# A nanobody against a Pseudomonas response regulator

How does a binder grip a surface where oily side chains lie among charges of both signs? Covering hydrocarbon is favorable, but covering a charge strips away its water, a cost that a polar partner must repay. That is the problem posed by this largely helical site on a Pseudomonas two-component response regulator. Nothing here is measured: structures and outcomes alike are computed.

Target sequence: MIASWESVGRIDGNVVIVEDDPTLLRITQYIVEELGAKTVTFETADQALEYLVQSSLHCCIVIADYGVPGQINGMDLVRIVREKWPSVKTLLMSGYPLLPETVPYPTVYLPKPWTVDQLLFSISRLLRPGTPDQKL

Starting nanobody: QVQLVESGGGLVRPGGSLRLSCAASGSGFDVLLYGWYRQAPGKQRELVARILDEDSIDYADSVKGRFTISRDNAKNAVYLQMNSLKPEDTAVYYCNALALSGGLYSYWGQGTQVTVSS

Folding the sequences together gives this model.
Amino acid sequence: MIASWESVGRIDGNVVIVEDDPTLLRITQYIVEELGAKTVTFETADQALEYLVQSSLHCCIVIADYGVPGQINGMDLVRIVREKWPSVKTLLMSGYPLLPETVPYPTVYLPKPWTVDQLLFSISRLLRPGTPDQKL
Amino acid sequence: QVQLVESGGGLVRPGGSLRLSCAASGSGFDVLLYGWYRQAPGKQRELVARILDEDSIDYADSVKGRFTISRDNAKNAVYLQMNSLKPEDTAVYYCNALALSGGLYSYWGQGTQVTVSS
Repeated sequence: MIASWESVGRIDGNVVIVEDDPTLLRITQYIVEELGAKTVTFETADQALEYLVQSSLHCCIVIADYGVPGQINGMDLVRIVREKWPSVKTLLMSGYPLLPETVPYPTVYLPKPWTVDQLLFSISRLLRPGTPDQKL
Repeated sequence: QVQLVESGGGLVRPGGSLRLSCAASGSGFDVLLYGWYRQAPGKQRELVARILDEDSIDYADSVKGRFTISRDNAKNAVYLQMNSLKPEDTAVYYCNALALSGGLYSYWGQGTQVTVSS
């Protein structure tokens, strides 16, 4: 599927991005900001969680890489966000192969390596009513 | 403020078992993640096991199949069942809790000694 930027829609709100690879962080940030979001970026899930405890009301999406340093990893962060702030949408990225059933519902899972089109498609699944969140 | 108190350490022979307990106390807190860490003399503290919930548990490779972590949220407690103990398991074992308590904080117990020796 080839997604145009316009077909994805606009992101209205803050997006938290957790990625310890600085090149991938900047690319992800650029793509997300081109969709209208303000971004807040972190290299560790611990720092992102600290931010969310204080500021979750302003956050609409968390994009987390699984393999980040710290006491918690990206999967832990996503599970906590799903439990504590269920209105916050979650996207989990991983270069490590994950079994789909281990990803907390209704988190969108994006395996690495990904293309820009794959990231855009994953974001569109977060933004659309009835995004694959197990409602079917 | 959250206080963690470990118990259940002691001296045990190789092949034996111990059950560590850690009780969290205080007011206005919610523990997100419990962990058991250990530190042997002259070594860095290492993660032994951690539990977010029953579907999200991780163990150090050296203890897989021998140790079991569990939590009881009604009691604000975490446990470590240690079976088939080896001399290399000898260490001070520390309870850790990542908790919401007016903010996000990591709390540590004072530790309990586990000694595995003939």

Numbering runs sequentially along each chain, without an antibody scheme. Mutations are always in the binder, and each mutant is compared with the working design, the best so far.

At the start, the binder's Asp30 and Arg50 form salt bridges with target Lys84 and Asp76, and its Asn96 hydrogen-bonds to target Gln71. Leucines from all three binding loops, the CDRs, supply hydrophobic contact.

## CDR2 and its neighboring loops

How would you describe the impact of D53E with S56W on binding?

Prediction: positive. In CDR2, Asp53 only grazes target Arg79, whereas the longer Glu53 forms a salt bridge with it, as the binder's Asp55 now does too. Ser56 rests against Arg79 alone, but Trp56 spreads across target Tyr66, Met75, Arg79 and Thr102 and hydrogen-bonds to target Asp76. Better reach and broader burial may both contribute. This becomes the working design.

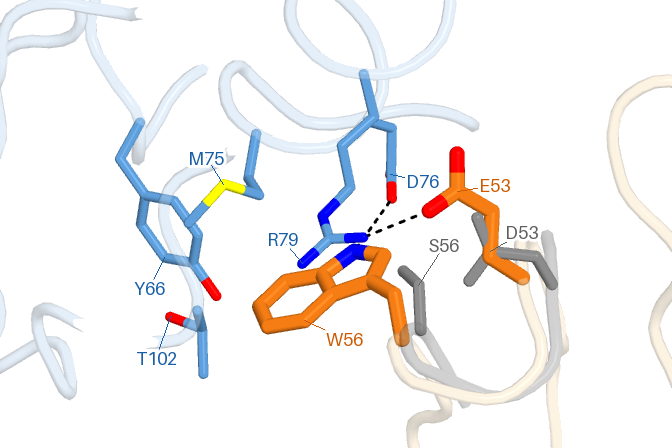
S56W and D53E beside target Tyr66, Met75, Asp76, Arg79 and Thr102, with old side chains gray, new ones orange and target residues blue. Dashes in these pictures mark polar contacts in a single prediction; some don't hold up in repeat predictions, and the text doesn't count them.

Can you tell whether L52A, L104M and S106N together improve or worsen binding?

Prediction: they worsen it greatly, and no reliable binding arrangement emerges. In the working design, Leu52 lies against target Asp76, Arg79 and Ile80, which alanine may be too small to cover. In CDR3, methionine brings flexibility to Leu104's contact with target Leu49 and Glu50, while Ser106 only skims target Gln71.

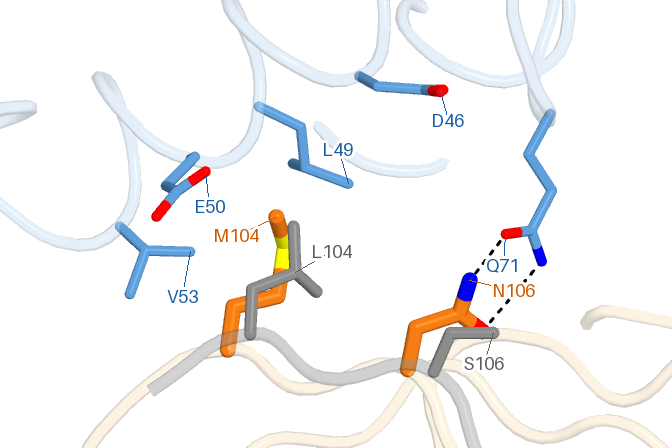
L104M and S106N near target Leu49, Glu50, Val53 and Gln71.

Do W56D and L98Y hurt binding?

Prediction: yes, badly, leaving the binder's placement uncertain. Aspartate gives up Trp56's broad ring and could repel target Asp76. Tyrosine adds bulk in CDR3, where Leu98 brushes target Leu49, Gln71 and Ile72.

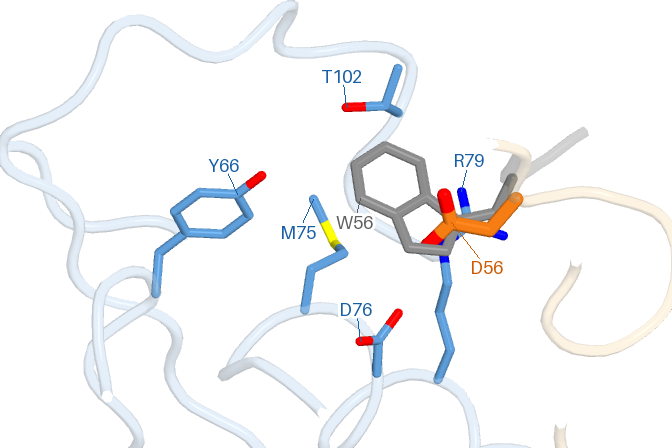
W56D, overlaid on the earlier pose, near target Met75, Asp76 and Arg79.

Is the interaction likely to be reinforced by L33H, E53D and W56Q?

Prediction: no, severely undermined, with no dependable model of the complex. Shortening Glu53 and removing Trp56's ring plausibly undo the recent gains around target Arg79. Histidine also makes CDR1 more polar where Leu33 lightly meets target Gln71 and Ile72.

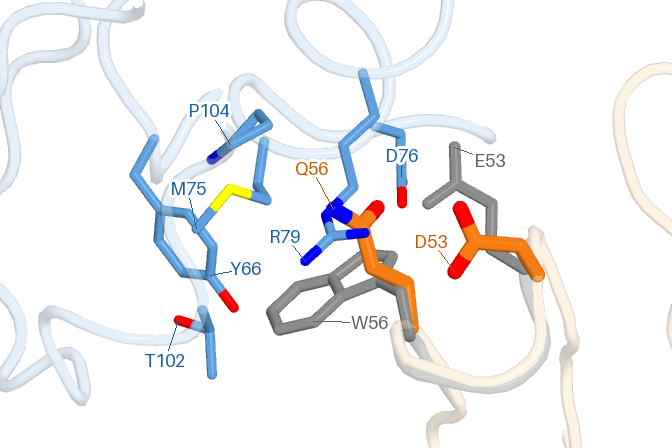
W56Q and E53D, overlaid on the earlier pose, around target Met75, Asp76 and Arg79.

Would you expect Y34F and E53Q to loosen the binder's hold?

Prediction: no, they tighten it. Gln53 trades Glu53's salt bridge for a hydrogen bond and close contact with target Arg79, suggesting that this position can do without a charge. Neither Tyr34 nor Phe34, in CDR1, steadily touches the target, though an indirect effect is possible. Both mutations join the working design.

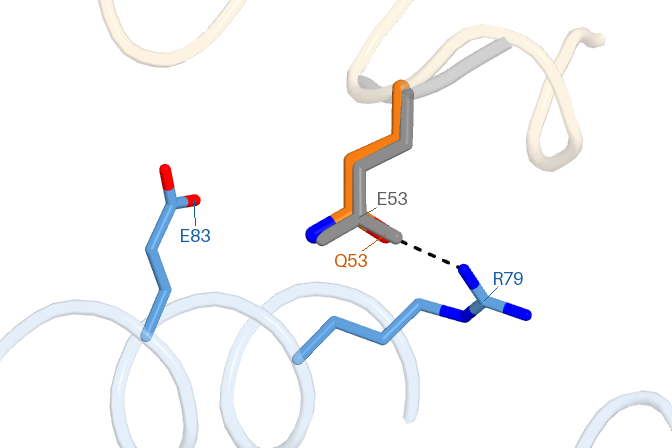
E53Q beside target Arg79 and Glu83.

## Around target Asp76, Ile80 and Lys84

What impact do R50H, L52M and L104I have on binding?

Prediction: strongly negative, and the binder finds no convincing position. Arg50 in CDR2 pairs with target Asp76 and hydrogen-bonds to the backbone of target Gln71. Histidine, shorter and mostly neutral, probably cannot do both. The leucine replacements remain hydrophobic but change shape against target Ile80 and Leu49.

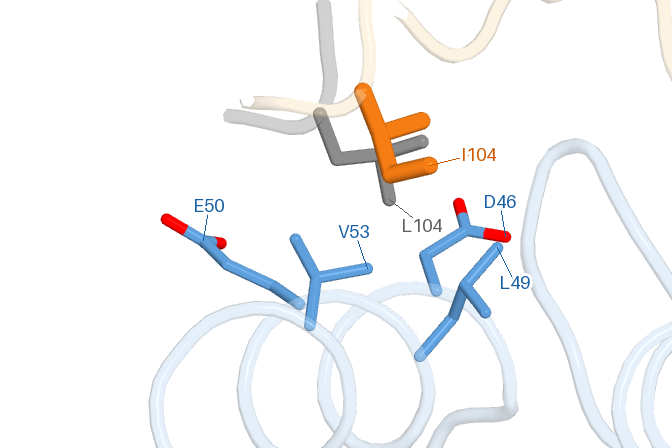
L104I near target Leu49, Glu50 and Val53.

Do W56K, L100F and G103I improve or worsen binding?

Prediction: they worsen it sharply, with no trustworthy fit. Lysine replaces Trp56's flat ring with a positive charge near target Arg79. The CDR3 mutations may cause crowding, since Leu100 already sits against target Val53, and Gly103 skirts target Val53 and Gln54.

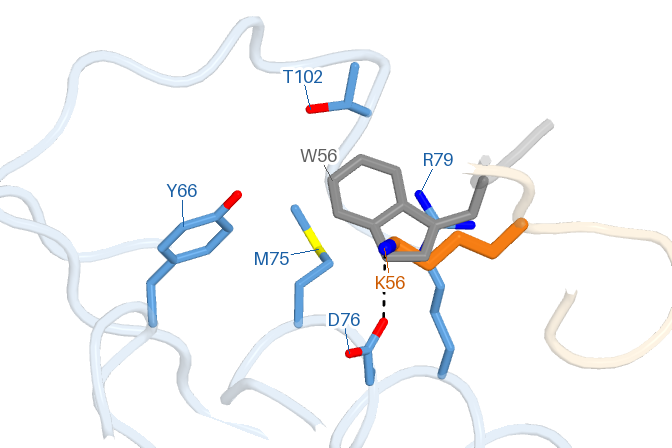
W56K among target Tyr66, Met75, Asp76, Arg79 and Thr102.

Do L32V, L52W and S106T hurt binding?

Prediction: yes, considerably, and the docking becomes unreliable. Leu32 in CDR1 and Leu52 both rest on target Ile80. Valine may fall short of it, while tryptophan may overfill the space. Threonine adds a methyl group at the margin by target Gln71.

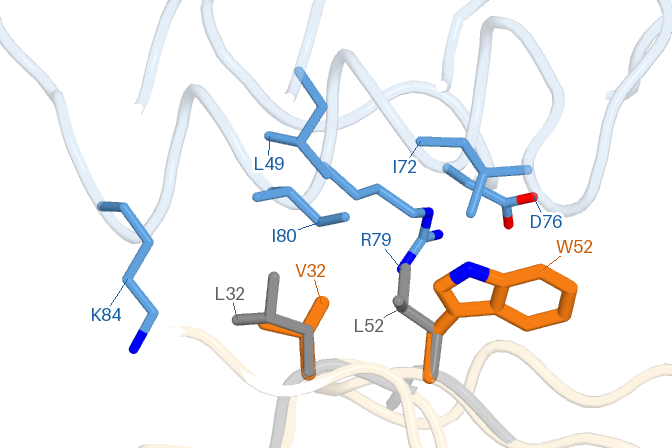
L52W and L32V, overlaid on the earlier pose, around target Asp76, Arg79, Ile80 and Lys84.

Are D30Y, D55S and S106A likely to reinforce the interaction?

Prediction: no, they greatly undermine it, leaving no settled arrangement. Neutral side chains cannot keep the salt bridges from Asp30 to target Lys84 and from Asp55 to target Arg79. Losing both seems likelier to matter than removing Ser106's peripheral hydroxyl.

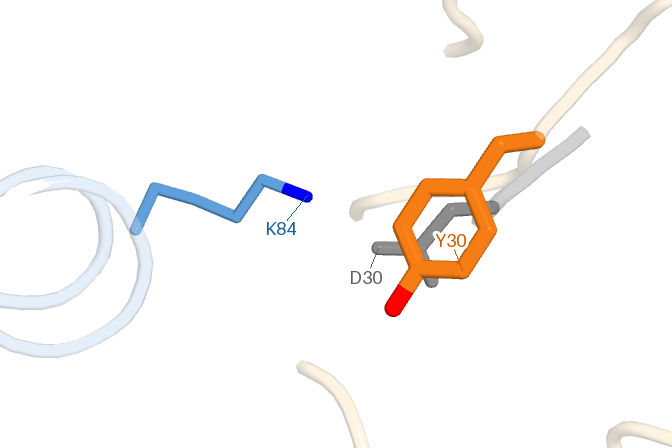
D30Y beside target Lys84.

Would you expect L52S and W56N to loosen the hold?

Prediction: yes, drastically, with no credible bound position. Both put small polar groups in place of large hydrophobic ones in CDR2, presumably uncovering target Met75, Ile80 and the hydrocarbon stem of Arg79.

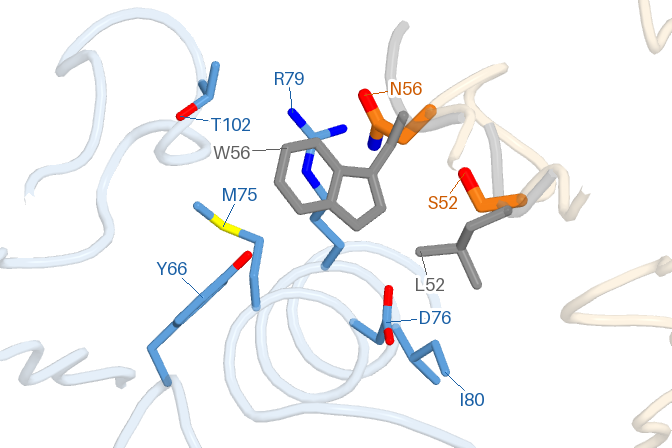
W56N and L52S, overlaid on the earlier pose, near target Met75, Asp76, Arg79 and Ile80.

How would you describe the impact of D30E with L52F?

Prediction: very negative. Glu30 keeps the salt bridge to target Lys84, but Phe52 touches target Asp76 and Ile80 without Leu52's contact with Arg79. The binder's Leu32 leaves Ile80, its Gln53 leaves Arg79, and its Asp58 approaches the like-charged Asp76. The rigid ring may be displacing its neighbors, and a new hydrogen bond from Ser106 to target Gln71 does not appear to compensate.

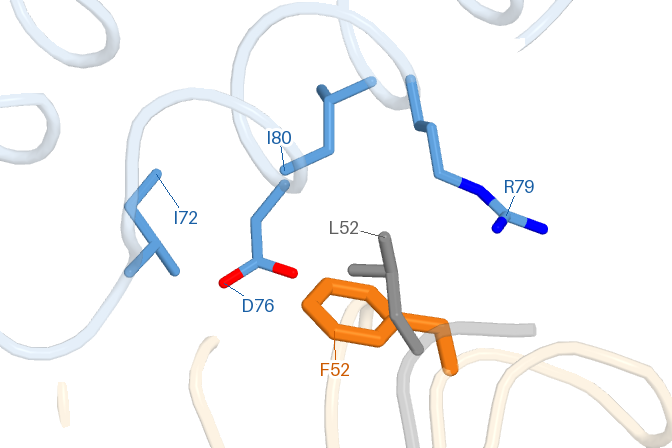
L52F among target Ile72, Asp76, Arg79 and Ile80.

## The polar contacts at target Arg79 and Gln71

Can you tell whether D55F and G103N improve or worsen binding?

Prediction: they worsen it markedly. Asn103 and Ser106 gain hydrogen bonds to target Gln54 and Gln71, respectively. However, Phe55 makes no lasting contact in place of Asp55's salt bridge to target Arg79, and Gln53 also lets go of that arginine. The binder's Arg50 loses its backbone hydrogen bond and nears Arg79's positive charge. Gains at the edge seem unable to repay this disruption.

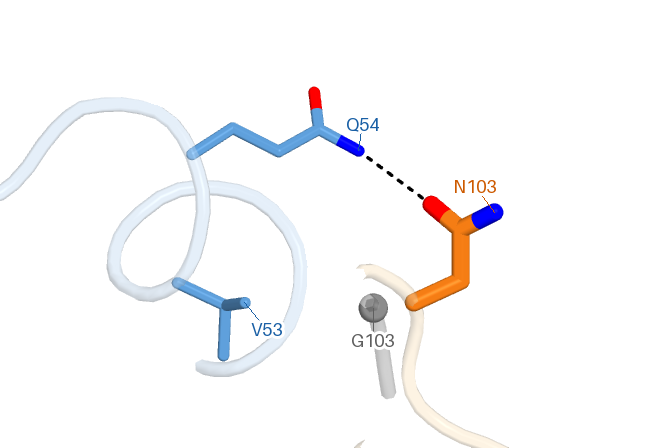
G103N beside target Val53 and Gln54.

Do N96D and L98Y hurt binding?

Prediction: yes, heavily, and the binder's location is unresolved. In CDR3, aspartate puts a charge where neutral Asn96 hydrogen-bonds to target Gln71, and tyrosine may crowd target Leu49 and Ile72. Either could be responsible.

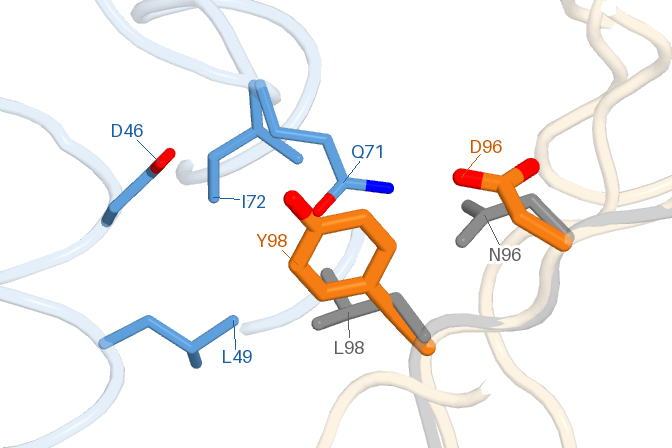
L98Y and N96D, overlaid on the earlier pose, near target Leu49, Gln71 and Ile72.

Is the interaction likely to be reinforced by R50I and Q53R?

Prediction: no, deeply undermined, with no reliable complex. Isoleucine can supply neither Arg50's salt bridge to target Asp76 nor its hydrogen bond to the target backbone. Arginine, replacing Gln53, probably repels target Arg79.

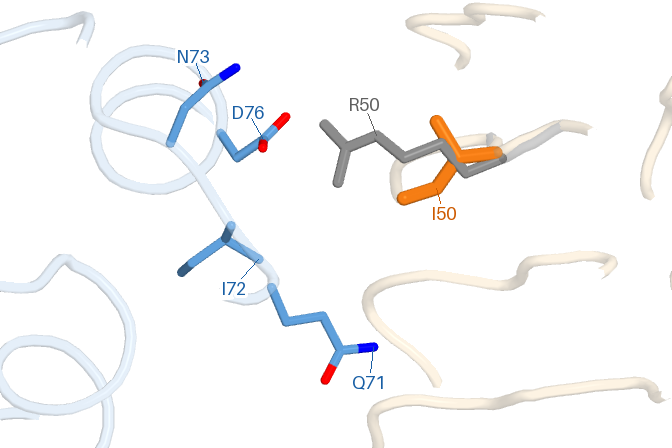
R50I, overlaid on the earlier pose, near target Gln71, Asn73 and Asp76.

## Across the three loops

Would you expect L32M, L33N and W56H to loosen the hold?

Prediction: yes, substantially, and the orientation becomes doubtful. Histidine is aromatic but probably too small to span target Met75, Arg79 and Thr102 as Trp56 does. The CDR1 mutations also alter the leucines lying against target Ile80 and Gln71.

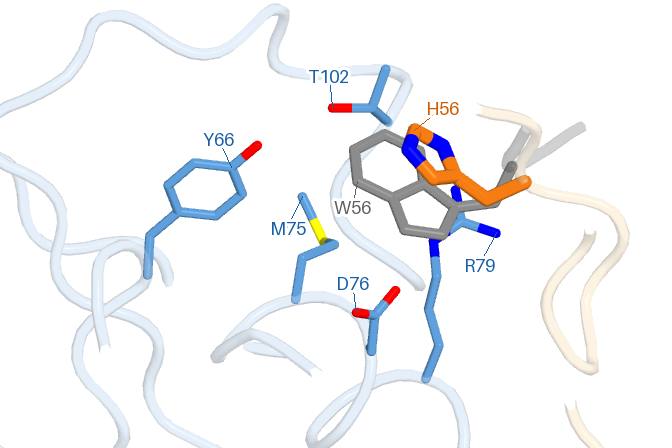
W56H, overlaid on the earlier pose, near target Met75, Arg79 and Thr102.

What impact do L32I and L100W have on binding?

Prediction: sharply negative, without a well-defined fit. Isoleucine moves Leu32's branch point beside target Ile80, and tryptophan greatly enlarges Leu100 beside target Val53. Both are hydrophobic, so shape may be the difficulty.

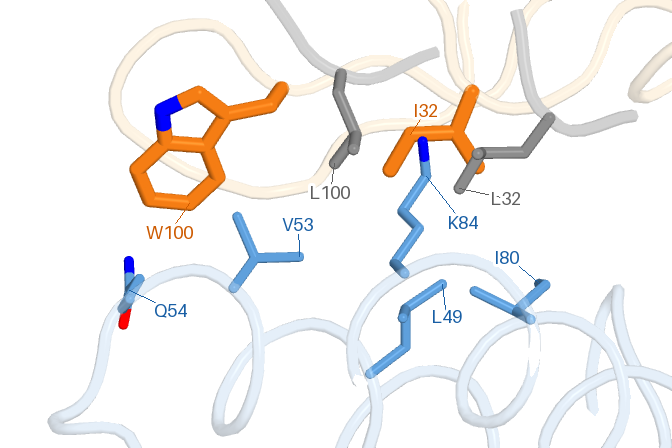
L32I and L100W near target Val53, Gln54, Ile80 and Lys84.

Do R50K, E54D and D55G improve or worsen binding?

Prediction: they improve it. Lys50 preserves Arg50's links to target Asp76 and the Gln71 backbone. Gly55 gives up the salt bridge to target Arg79, but Asp54 now lies against that arginine and pairs with it, where Glu54 has no steady contact. Glycine's flexibility may permit this handover within CDR2. The binder's Leu32 gains contact with target Lys84, while its Leu52 leaves target Ile80 and its Gln53 leaves Arg79. All three mutations enter the working design.

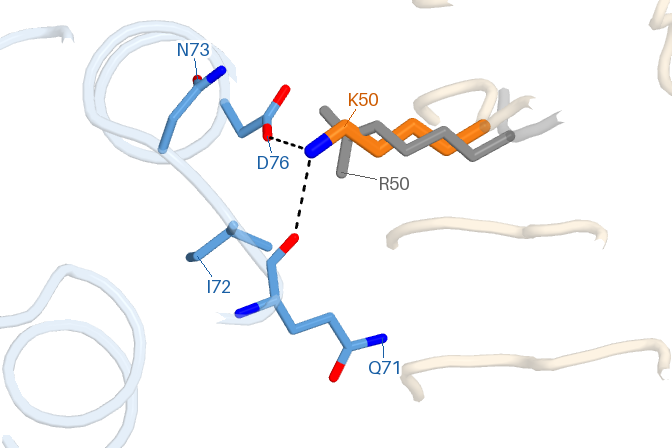
R50K near target Gln71, Ile72, Asn73 and Asp76.

Do N96D and S106V hurt binding?

Prediction: yes, severely. Asp96 retains the hydrogen bond to target Gln71, Val106 grazes it as serine does, and the binder's Leu104 adds contact with target Val53. These contacts do not explain the decline. Burying a charge at position 96 is one possible cost, though neither mutant carrying N96D isolates it.

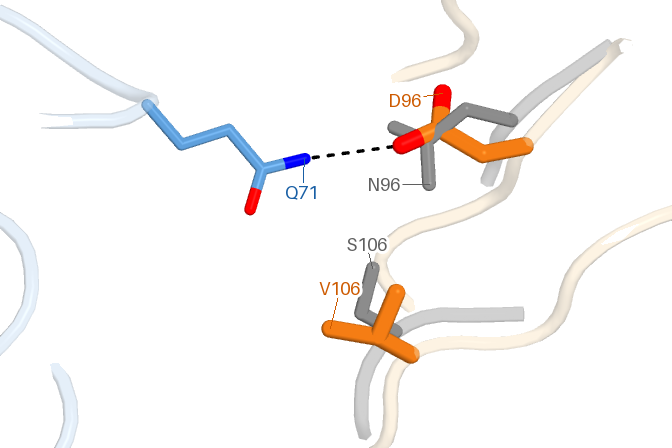
N96D and S106V beside target Gln71.

## What this surface asks of a binder

The best design overall carries Y34F, R50K, D53Q, E54D, D55G and S56W. It is predicted to bind far better than the starting nanobody, with a confidently modelled interface.

Final sequence: QVQLVESGGGLVRPGGSLRLSCAASGSGFDVLLFGWYRQAPGKQRELVAKILQDGWIDYADSVKGRFTISRDNAKNAVYLQMNSLKPEDTAVYYCNALALSGGLYSYWGQGTQVTVSS

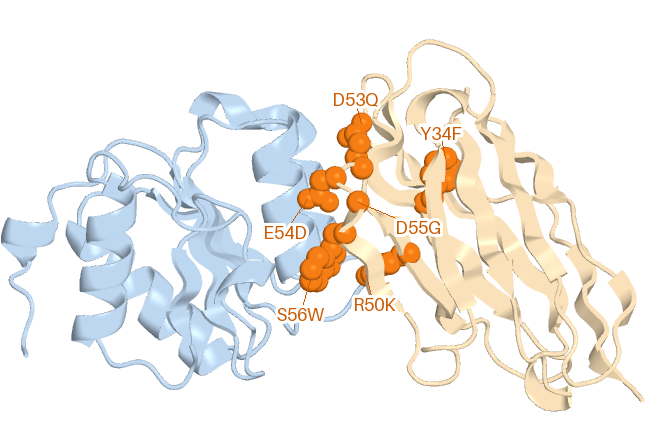
The final complex, with the target pale blue, the binder pale orange and side chains that differ from the start as orange spheres.

Every mutant combines mutations, so individual preferences are inferences. The predictions favor an interface centered on CDR2: a broad tryptophan at binder position 56 over target Met75, Arg79 and Thr102, and leucine at 52 against target Asp76 and Arg79. They favor a long positive side chain at 50 for target Asp76, and acids at 30 for target Lys84 and at 54 or 55 for target Arg79. Neutral amides suit positions 53 and 96, which finally hydrogen-bond to target Lys84 and Gln71. Binder leucines 32, 100 and 104 cover target Ile80, Val53 and Leu49, respectively.

The predictions argue against shrinking Trp56, reshaping those leucines, leaving target Asp76 or Arg79 without an opposite charge, and bringing a like charge toward either.